The surface covered by this binder lay on a putative bacterial acyl carrier protein. It was a mostly helical patch, where exposed leucine, isoleucine, methionine and phenylalanine side chains sat among polar and charged neighbours. Against it lay a helical minibinder of 74 residues.

The target sequence: MELHERLEALFREVFDDERLVLTDETTARDISKWDSLAHINLMFSLEQAFGVRFKGNELADMKNIGELKAFLQAQQLR

The starting binder: SEAVLRAMSPEEHRALFERKFEEVVEILAPVSPRDELERFKAQLRRMAGKLSPLGAAKMILRIYEIAEEWARAQ

The predicted pose of the binder on its target:
């Protein structure tokens, strides 16, 4: 399954919204349920699904989904 | 520790989850709007329900670390 599709499925699960659509330009403000506490749950879910570990404010510092995808792709490459 | 977690029974994993879940809530409640906290709790419960007792215990321990760090920065 492609990275974008995996990420979209994860977001739909985390936010309990089967209609949620991601684009590379999607930001936290575009997802009404993405508050500070949801951010905590999302960090864990991403770590579990992709085998990564976020340091400090790494996720919070990403401007949009495109930056998150770039980060995840870099982690999957050796 | 990972070895300690694997030595525990499923019942002990469930107990660990409940204890740490309460601790996470106690950390976040003073610094969070009520509706956000209730949504967070429900989401954690939903996520935990899809995991084994061991998986749920590992999840809440990691959530505790993240929550503690986030709350400290507030």
């Amino acid at each position: 399954m492609e990275l974008h599709e995996r990420l979209e499925a994860l977001f739909r699960e985390v936010f309990d919204d089967e209609r949620l659509v991601l684009t590379d330009e999607t930001t936290a403000r575009d997802i009404s349920k993405w508050d500070s506490l949801a951010h905590i749950n999302l960090m864990f879910s991403l770590e579990q699904a992709f085998g990564v570990r976020f340091k400090g404010n790494e996720l919070a510092d990403m401007k949009n989904i495109g930056e998150l995808k770039a980060f995840l792709q870099a982690q999957q490459l050796r | 520790s990972e070895a300690v977690l694997r030595a525990m029974s499923p019942e002990e994993h469930r107990a660990l989850f409940e204890r740490k879940f309460e601790e996470v809530v106690e950390i976040l409640a003073p610094v969070s709007p009520r509706d956000e906290l209730e949504r967070f709790k429900a989401q954690l419960r939903r996520m935990a329900g899809k995991l084994s007792p061991l998986g749920a215990a590992k999840m809440i321990l990691r959530i505790y670390e993240i929550a503690e760090e986030w709350a400290r920065a507030q």

Every structure and outcome here came from a structural model, so take them as plausible predictions that no experiment has checked. We will compare each candidate with the parent sequence, meaning the best design up to that point.

## Candidate 1: Leu44→His

We begin in the binder's third helix, where Leu44→His made predicted binding far weaker. The leucine had only grazed the target's Asn41, whereas histidine rested against it. Closer contact was therefore no guarantee of improvement. Perhaps the bulky, polar ring was poorly accommodated, though the contacts alone did not explain so large a loss. The mutation was dropped.

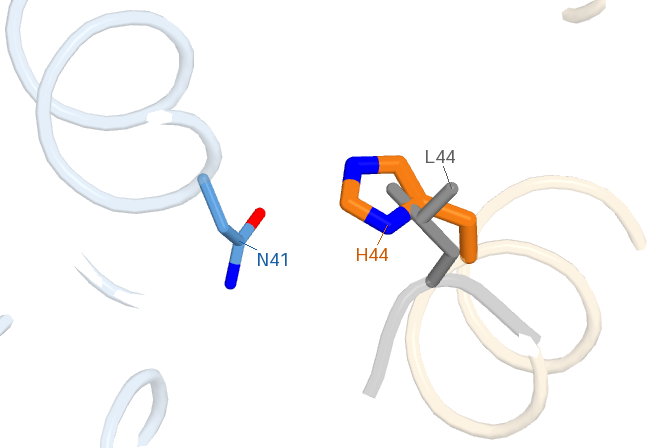
Leu44→His beside the target's Asn41, with the old side chain in gray, the new one in orange and the target in blue. The close-ups each come from a single predicted structure, whose polar contacts are dashed; a bond that most other predictions lack is treated as absent in the text.

## Candidate 2: Glu36→Arg and Lys50→Ala

With Glu36→Arg and Lys50→Ala, predicted binding was about the same. Glu36 had sat near a like charge, the target's Asp35. Arginine formed a salt bridge there and hydrogen-bonded to the target backbone at Lys33. However, the binder's Arg39 lost its own bridge to Asp35, and removing Lys50 cost a bridge to the target's Glu13. Gains and losses may have cancelled, and the parent sequence stayed.

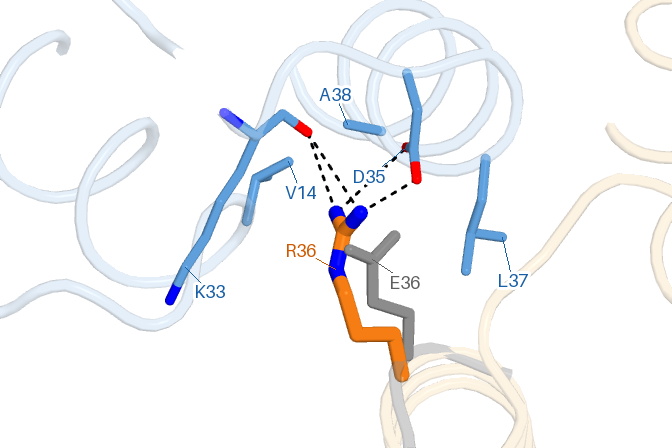
Glu36→Arg near the target's Lys33, Asp35 and Leu37, with the old binder laid onto the new pose.

## Candidate 3: Arg62→Lys

The candidate carrying Arg62→Lys, in the fourth helix, was predicted to bind far worse. Lysine preserved the salt bridge to the target's Glu47 and the contact with Phe44. It no longer lay against the target's Arg53, yet remained near that positive charge. Arginines can stack their flat guanidinium groups despite sharing a charge, so lysine may have kept the repulsion without the compensating packing. Arg62 was retained.

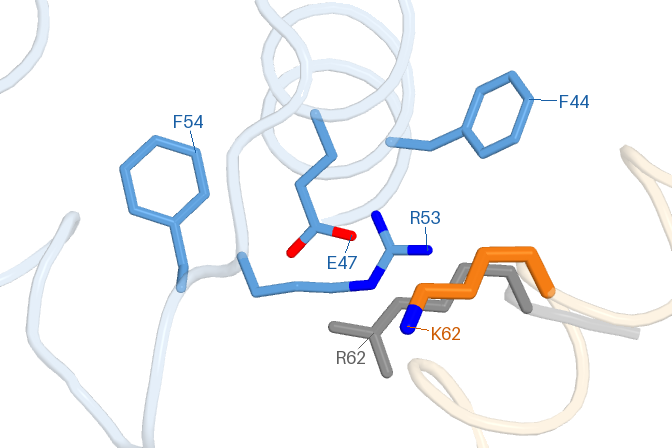
Arg62→Lys among the target's Phe44, Glu47, Arg53 and Phe54.

## Candidate 4: Phe40→Glu and Ala67→Leu

Predicted binding was far weaker after Phe40→Glu and Ala67→Leu. Phe40 had spanned the target's Leu37, Ile40 and Asn41. Glutamate reached Leu37 and Ala38, and brought a negative charge close to the target's Asp35. Although the new leucine settled against Ile40, the binder's Leu28, Leu37 and Trp70 all lost hydrophobic contacts. Placing a charge on this greasy patch was the likelier problem, but the mutations were not separated, and neither was kept.

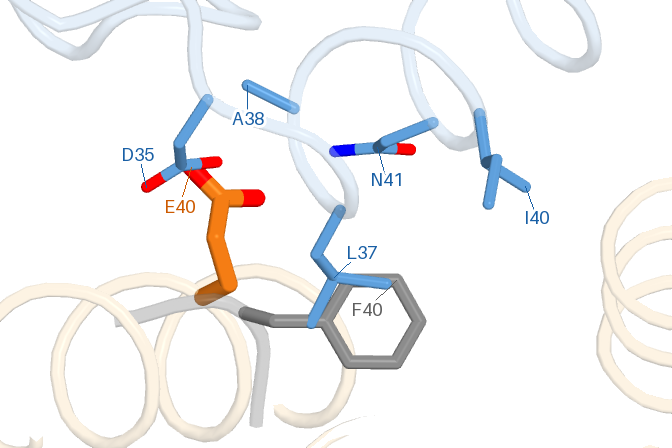
Phe40→Glu facing the target's Asp35, Leu37, Ala38, Ile40 and Asn41.

## Candidate 5: Gln43→Ser and Met47→Tyr

Together, Gln43→Ser and Met47→Tyr weakened predicted binding. Gln43 had touched the target's Val14 and Asn41 and hydrogen-bonded to the Val14 backbone, while the shorter serine scarcely reached Asn41. Tyrosine kept methionine's contact with the target's Phe44 but gave up Asn41. Both mutations thus loosened the third helix's hold around that asparagine, and either could have contributed. The parent sequence stood.

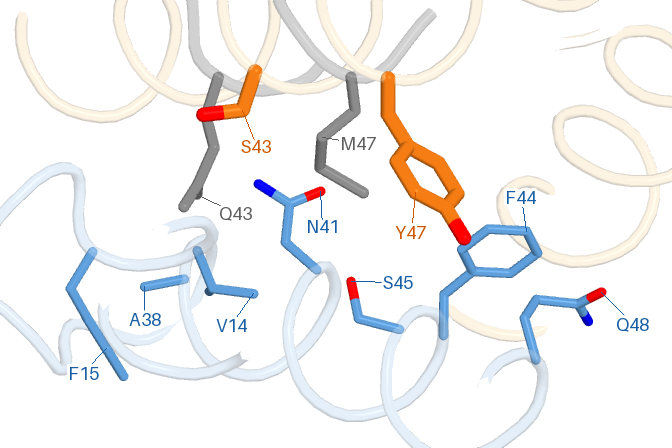
Gln43→Ser and Met47→Tyr near the target's Val14, Asn41 and Phe44.

## Candidate 6: Ser32→Leu

In the loop before the third helix, Ser32→Leu gave a design predicted to bind much worse. Either side chain touched the target's Leu37, so you might have expected leucine to suit the spot. With it in place, though, the binder's Leu28, Leu37 and Trp70 all came away from that same target residue. The larger side chain probably crowded out its neighbours, and serine stayed.

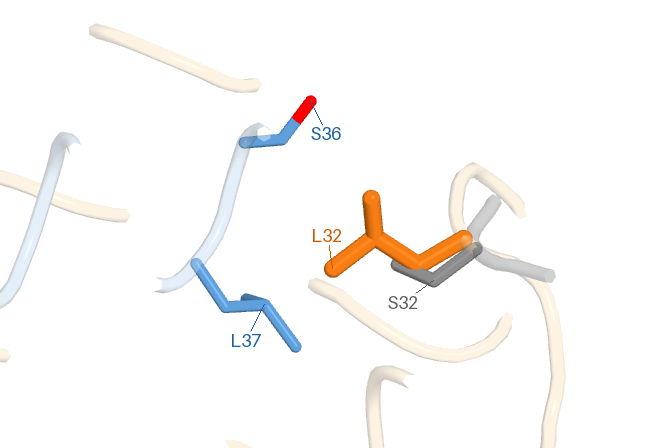
Ser32→Leu next to the target's Ser36 and Leu37.

## Candidate 7: Trp70→His and Ala73→Gln

At the end of the fourth helix, Trp70→His and Ala73→Gln made predicted binding stronger. Histidine kept tryptophan's contacts with the target's Ser36 and Ile40, though not Leu37. Glutamine hydrogen-bonded to the target's Asn57, where alanine had found no lasting partner. Meanwhile the binder's Ile66 lost touch with the target's Phe44. The new hydrogen bond, the smaller ring or both may have helped, and this became the parent sequence.

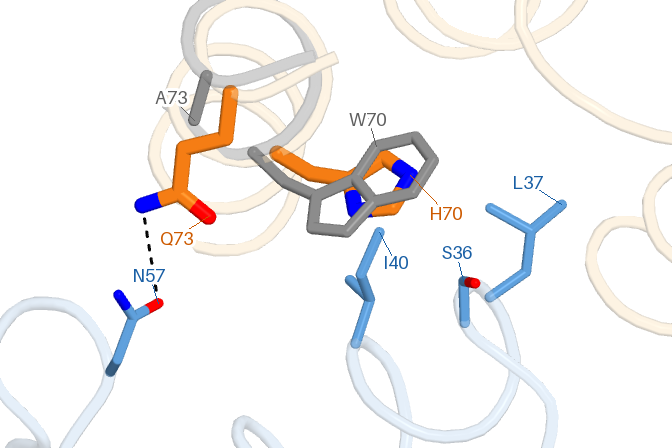
Trp70→His and Ala73→Gln with the target's Ser36, Leu37, Ile40 and Asn57.

## Candidate 8: Phe40→Ser and Glu65→Gln

Combining Phe40→Ser with Glu65→Gln left predicted binding far weaker. Serine still touched the target's Leu37 but could not cover Ile40 and Asn41 as the ring had. Neutral glutamine gave up the salt bridge to the target's Arg53, and the binder's Arg46 also lost its bridge to Glu13. This fitted a need for hydrophobic bulk at position 40, although the lost charge pairs could have mattered too. Both mutations were discarded.

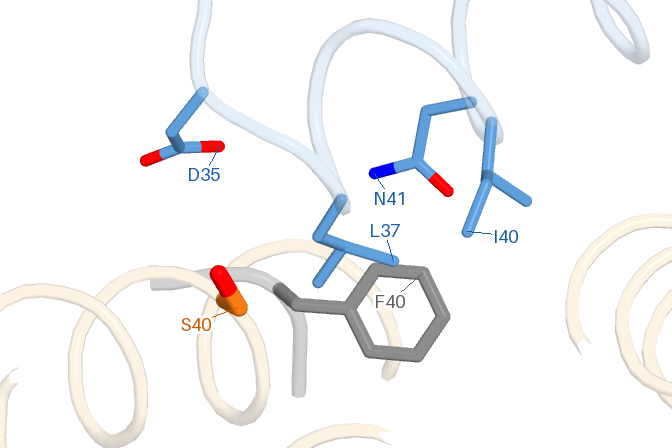
Phe40→Ser opposite the target's Asp35, Leu37, Ile40 and Asn41.

## Candidate 9: Gln43→Thr

With Gln43→Thr alone, the design was predicted to bind better. In the parent sequence, Gln43 by now only brushed the target's Glu13, Val14 and Asn41. Threonine nestled against Asn41, although the binder's Met47 lost contact with the target's Phe44. Its branched side chain may have filled a space that flexible glutamine occupied loosely and serine had hardly reached. Thr43 joined the parent sequence.

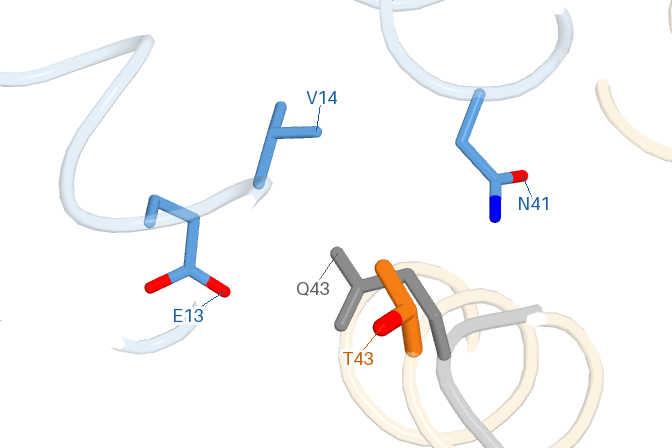
Gln43→Thr beside the target's Glu13, Val14 and Asn41.

## Candidate 10: Leu28→Pro and Lys50→Leu

The pair Leu28→Pro and Lys50→Leu greatly weakened predicted binding. Leu28 had leaned on the target's Ile40 and Lys50 had paired with its Glu13, but neither replacement held a contact. The binder's Phe40 also left Ile40, and its Arg39 lost the bridge to Asp35. Proline lacks the backbone amide hydrogen that a helix relies on, so it may have disturbed the second helix as well. Neither mutation went forward.

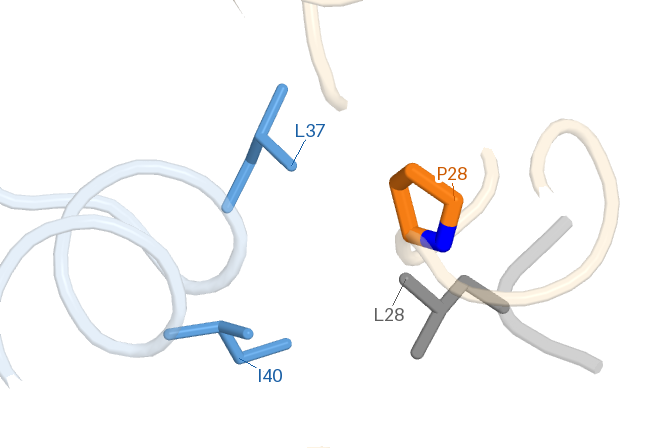
Leu28→Pro near the target's Leu37 and Ile40.

## Candidate 11: Arg62→Gln and His70→Glu

A binder with Arg62→Gln and His70→Glu was predicted to bind worse. Glutamine stayed against the target's Phe44 and hydrogen-bonded to Glu47 and Gln48, but the Glu47 salt bridge and the packing with Arg53 were gone. Glutamate merely skimmed the target, where histidine had sat against Ser36 and Ile40. The new hydrogen bonds apparently could not repay these combined losses, and the parent sequence was unchanged.

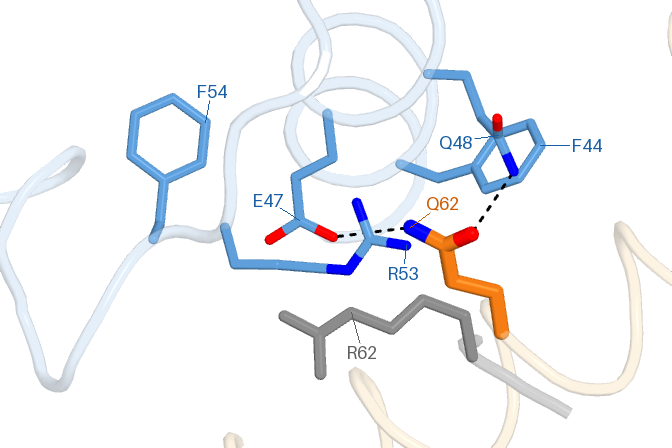
Arg62→Gln among the target's Phe44, Glu47, Gln48 and Arg53.

## Candidate 12: Ser32→Ala

Back in the loop, Ser32→Ala left predicted binding essentially unchanged. Alanine met the target's Leu37 just as serine had. Set beside the leucine result, this suggested that small size mattered here and the hydroxyl was dispensable. The parent sequence kept its serine.

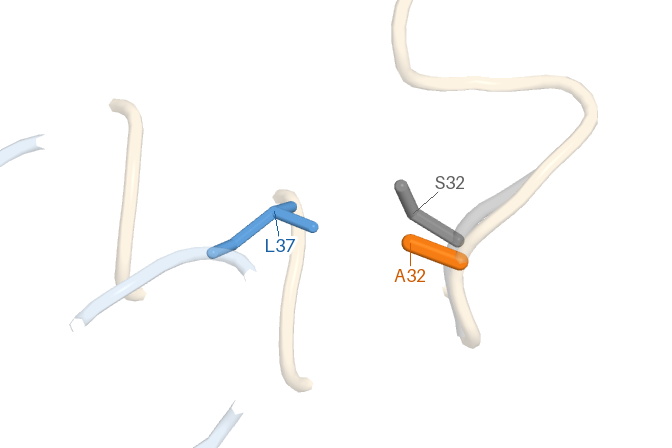
Ser32→Ala next to the target's Leu37.

## Candidate 13: Arg39→Asn and Arg62→Lys

After Arg39→Asn and Arg62→Lys, predicted binding was much weaker. The short, neutral asparagine lost the salt bridge to the target's Asp35. Lysine again kept the target's Phe44 and Glu47 while losing the packing against Arg53. Since that mutation had been very costly alone, we cannot tell how much Arg39 contributed. Both arginines remained.

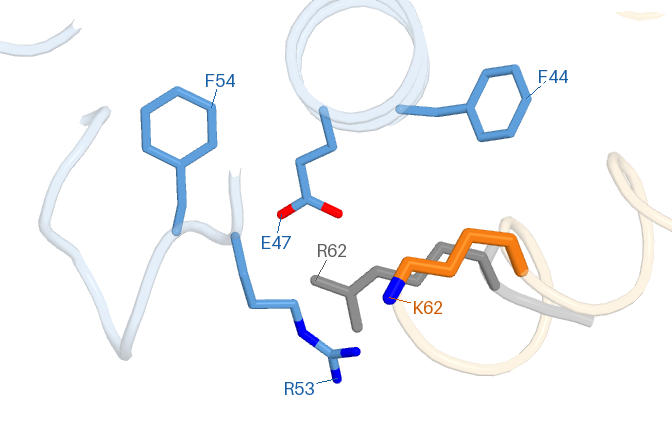
Arg62→Lys facing the target's Phe44, Glu47, Arg53 and Phe54.

## Candidate 14: Arg46→Ile and Ile66→Met

The design with Arg46→Ile and Ile66→Met was predicted to bind about as well as the parent sequence. Position 46 lost its salt bridge and backbone hydrogen bond to the target's Glu13, along with its contact with Asp16. Methionine covered the target's Ile40 and Met43 but, unlike Ile66, missed Phe44. Elsewhere, the binder's Met47 regained Phe44 and its Arg62 hydrogen-bonded to the target backbone at Phe54. Either these effects balanced or each was small, and the pair was not adopted.

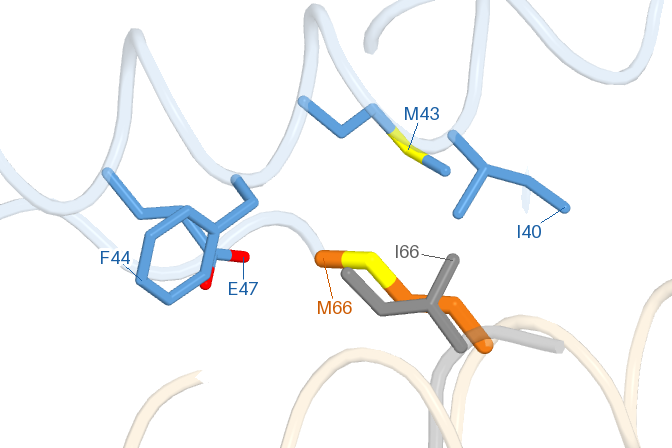
Ile66→Met with the target's Ile40, Met43, Phe44 and Glu47.

## Candidate 15: Arg34→Pro

Arg34→Pro made no appreciable difference to predicted binding. Neither residue had a lasting contact with the target. The position lay near the beginning of the third helix, where proline is generally easier to accommodate than in mid-helix, which may explain the tolerance. The parent sequence stayed as it was.

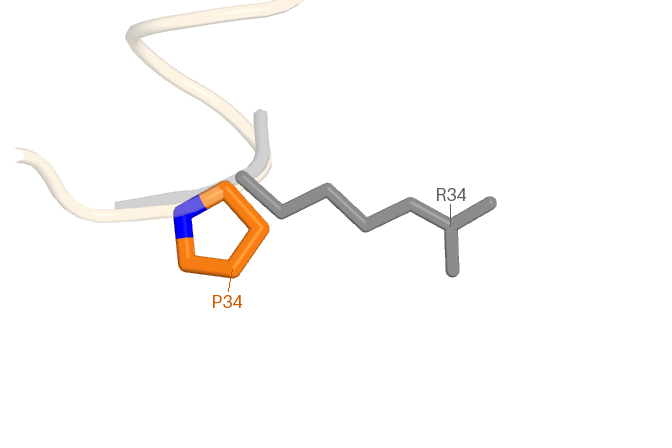
Arg34→Pro, with no target residue close enough to be drawn.

## Candidate 16: Leu44→Thr and Ile66→Met

Predicted binding was stronger with Leu44→Thr and Ile66→Met. Threonine hydrogen-bonded to the target's Asn41, which leucine had hardly touched, and methionine again lay on Ile40 and Met43 while giving up Phe44. The binder's Met47 picked up Phe44, its His70 reached the target's Leu37, and its Arg46 bonded to the Val14 backbone. A small polar partner for Asn41 was an attractive explanation, but neither mutation was tested alone. Both entered the parent sequence.

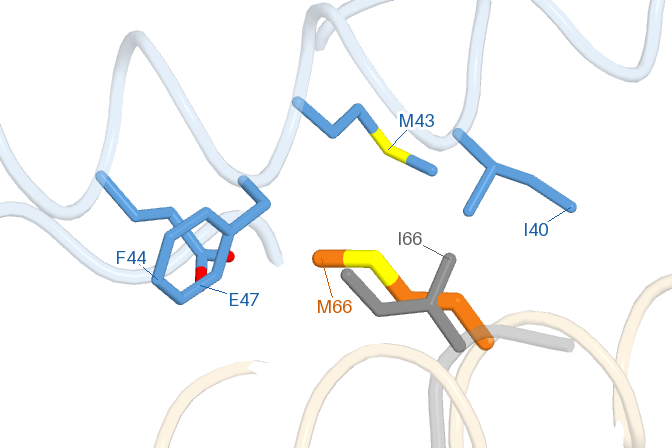
Ile66→Met opposite the target's Ile40, Met43, Phe44 and Glu47.

## Candidate 17: Thr44→Asp and Arg62→Lys

Thr44→Asp with Arg62→Lys produced weaker predicted binding. Aspartate lost the hydrogen bond to the target's Asn41 and made only glancing contact. Lysine retained the bridge to the target's Glu47, but lost both the packing with Arg53 and the hydrogen bond to the Phe54 backbone. Given lysine's earlier cost, aspartate's share was uncertain. Neither was kept.

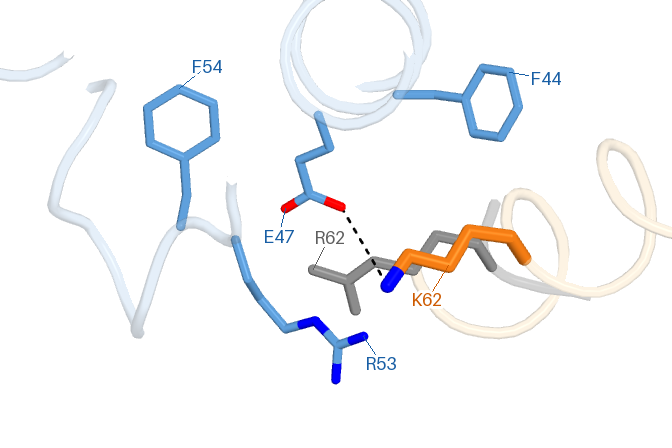
Arg62→Lys beside the target's Phe44, Glu47, Arg53 and Phe54.

## What the predictions favored

The best design overall was candidate 16, which carried Gln43→Thr, Leu44→Thr, Ile66→Met, Trp70→His and Ala73→Gln. It was predicted to bind far better than the start, and its interface was modelled with confidence.

Its sequence: SEAVLRAMSPEEHRALFERKFEEVVEILAPVSPRDELERFKATTRRMAGKLSPLGAAKMILRIYEMAEEHARQQ

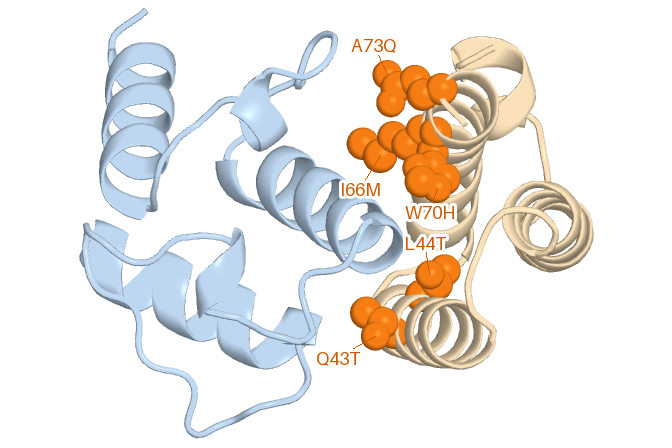
The whole final complex, with the target in pale blue, the binder in pale orange and the side chains that differ from the start as orange spheres.

So what did this target want? The predictions favored hydrophobic cover over its Leu37, Ile40, Met43 and Phe44, supplied by the binder's Leu28, Leu37, Phe40, Met47, Met59, Ile63 and Met66, with His70 alongside. Facing the target's Asn41, they favored compact threonines at binder positions 43 and 44, with the cleaner evidence at 43. Loop position 32 did best with a small side chain. The case for Gln73 was less clear, since its hydrogen bond did not persist in the final interface.

Around that core, the favored design matched charges: the binder's Arg39 met the target's Asp35, Arg46 and Lys50 met Glu13, Arg62 met Glu47, and Glu65 met Arg53. Arginine at 62 had the firmest support, apparently for its shape as well as its charge, whereas Arg46 and Lys50 were each lost in a paired mutation at no net predicted cost.

For your own designs, the predictions argued against lysine at binder position 62, bulk at 32 and histidine at 44. Less directly, because those mutations came in pairs, they also argued against proline at 28, glutamate at 70, and a small or acidic residue in place of Phe40.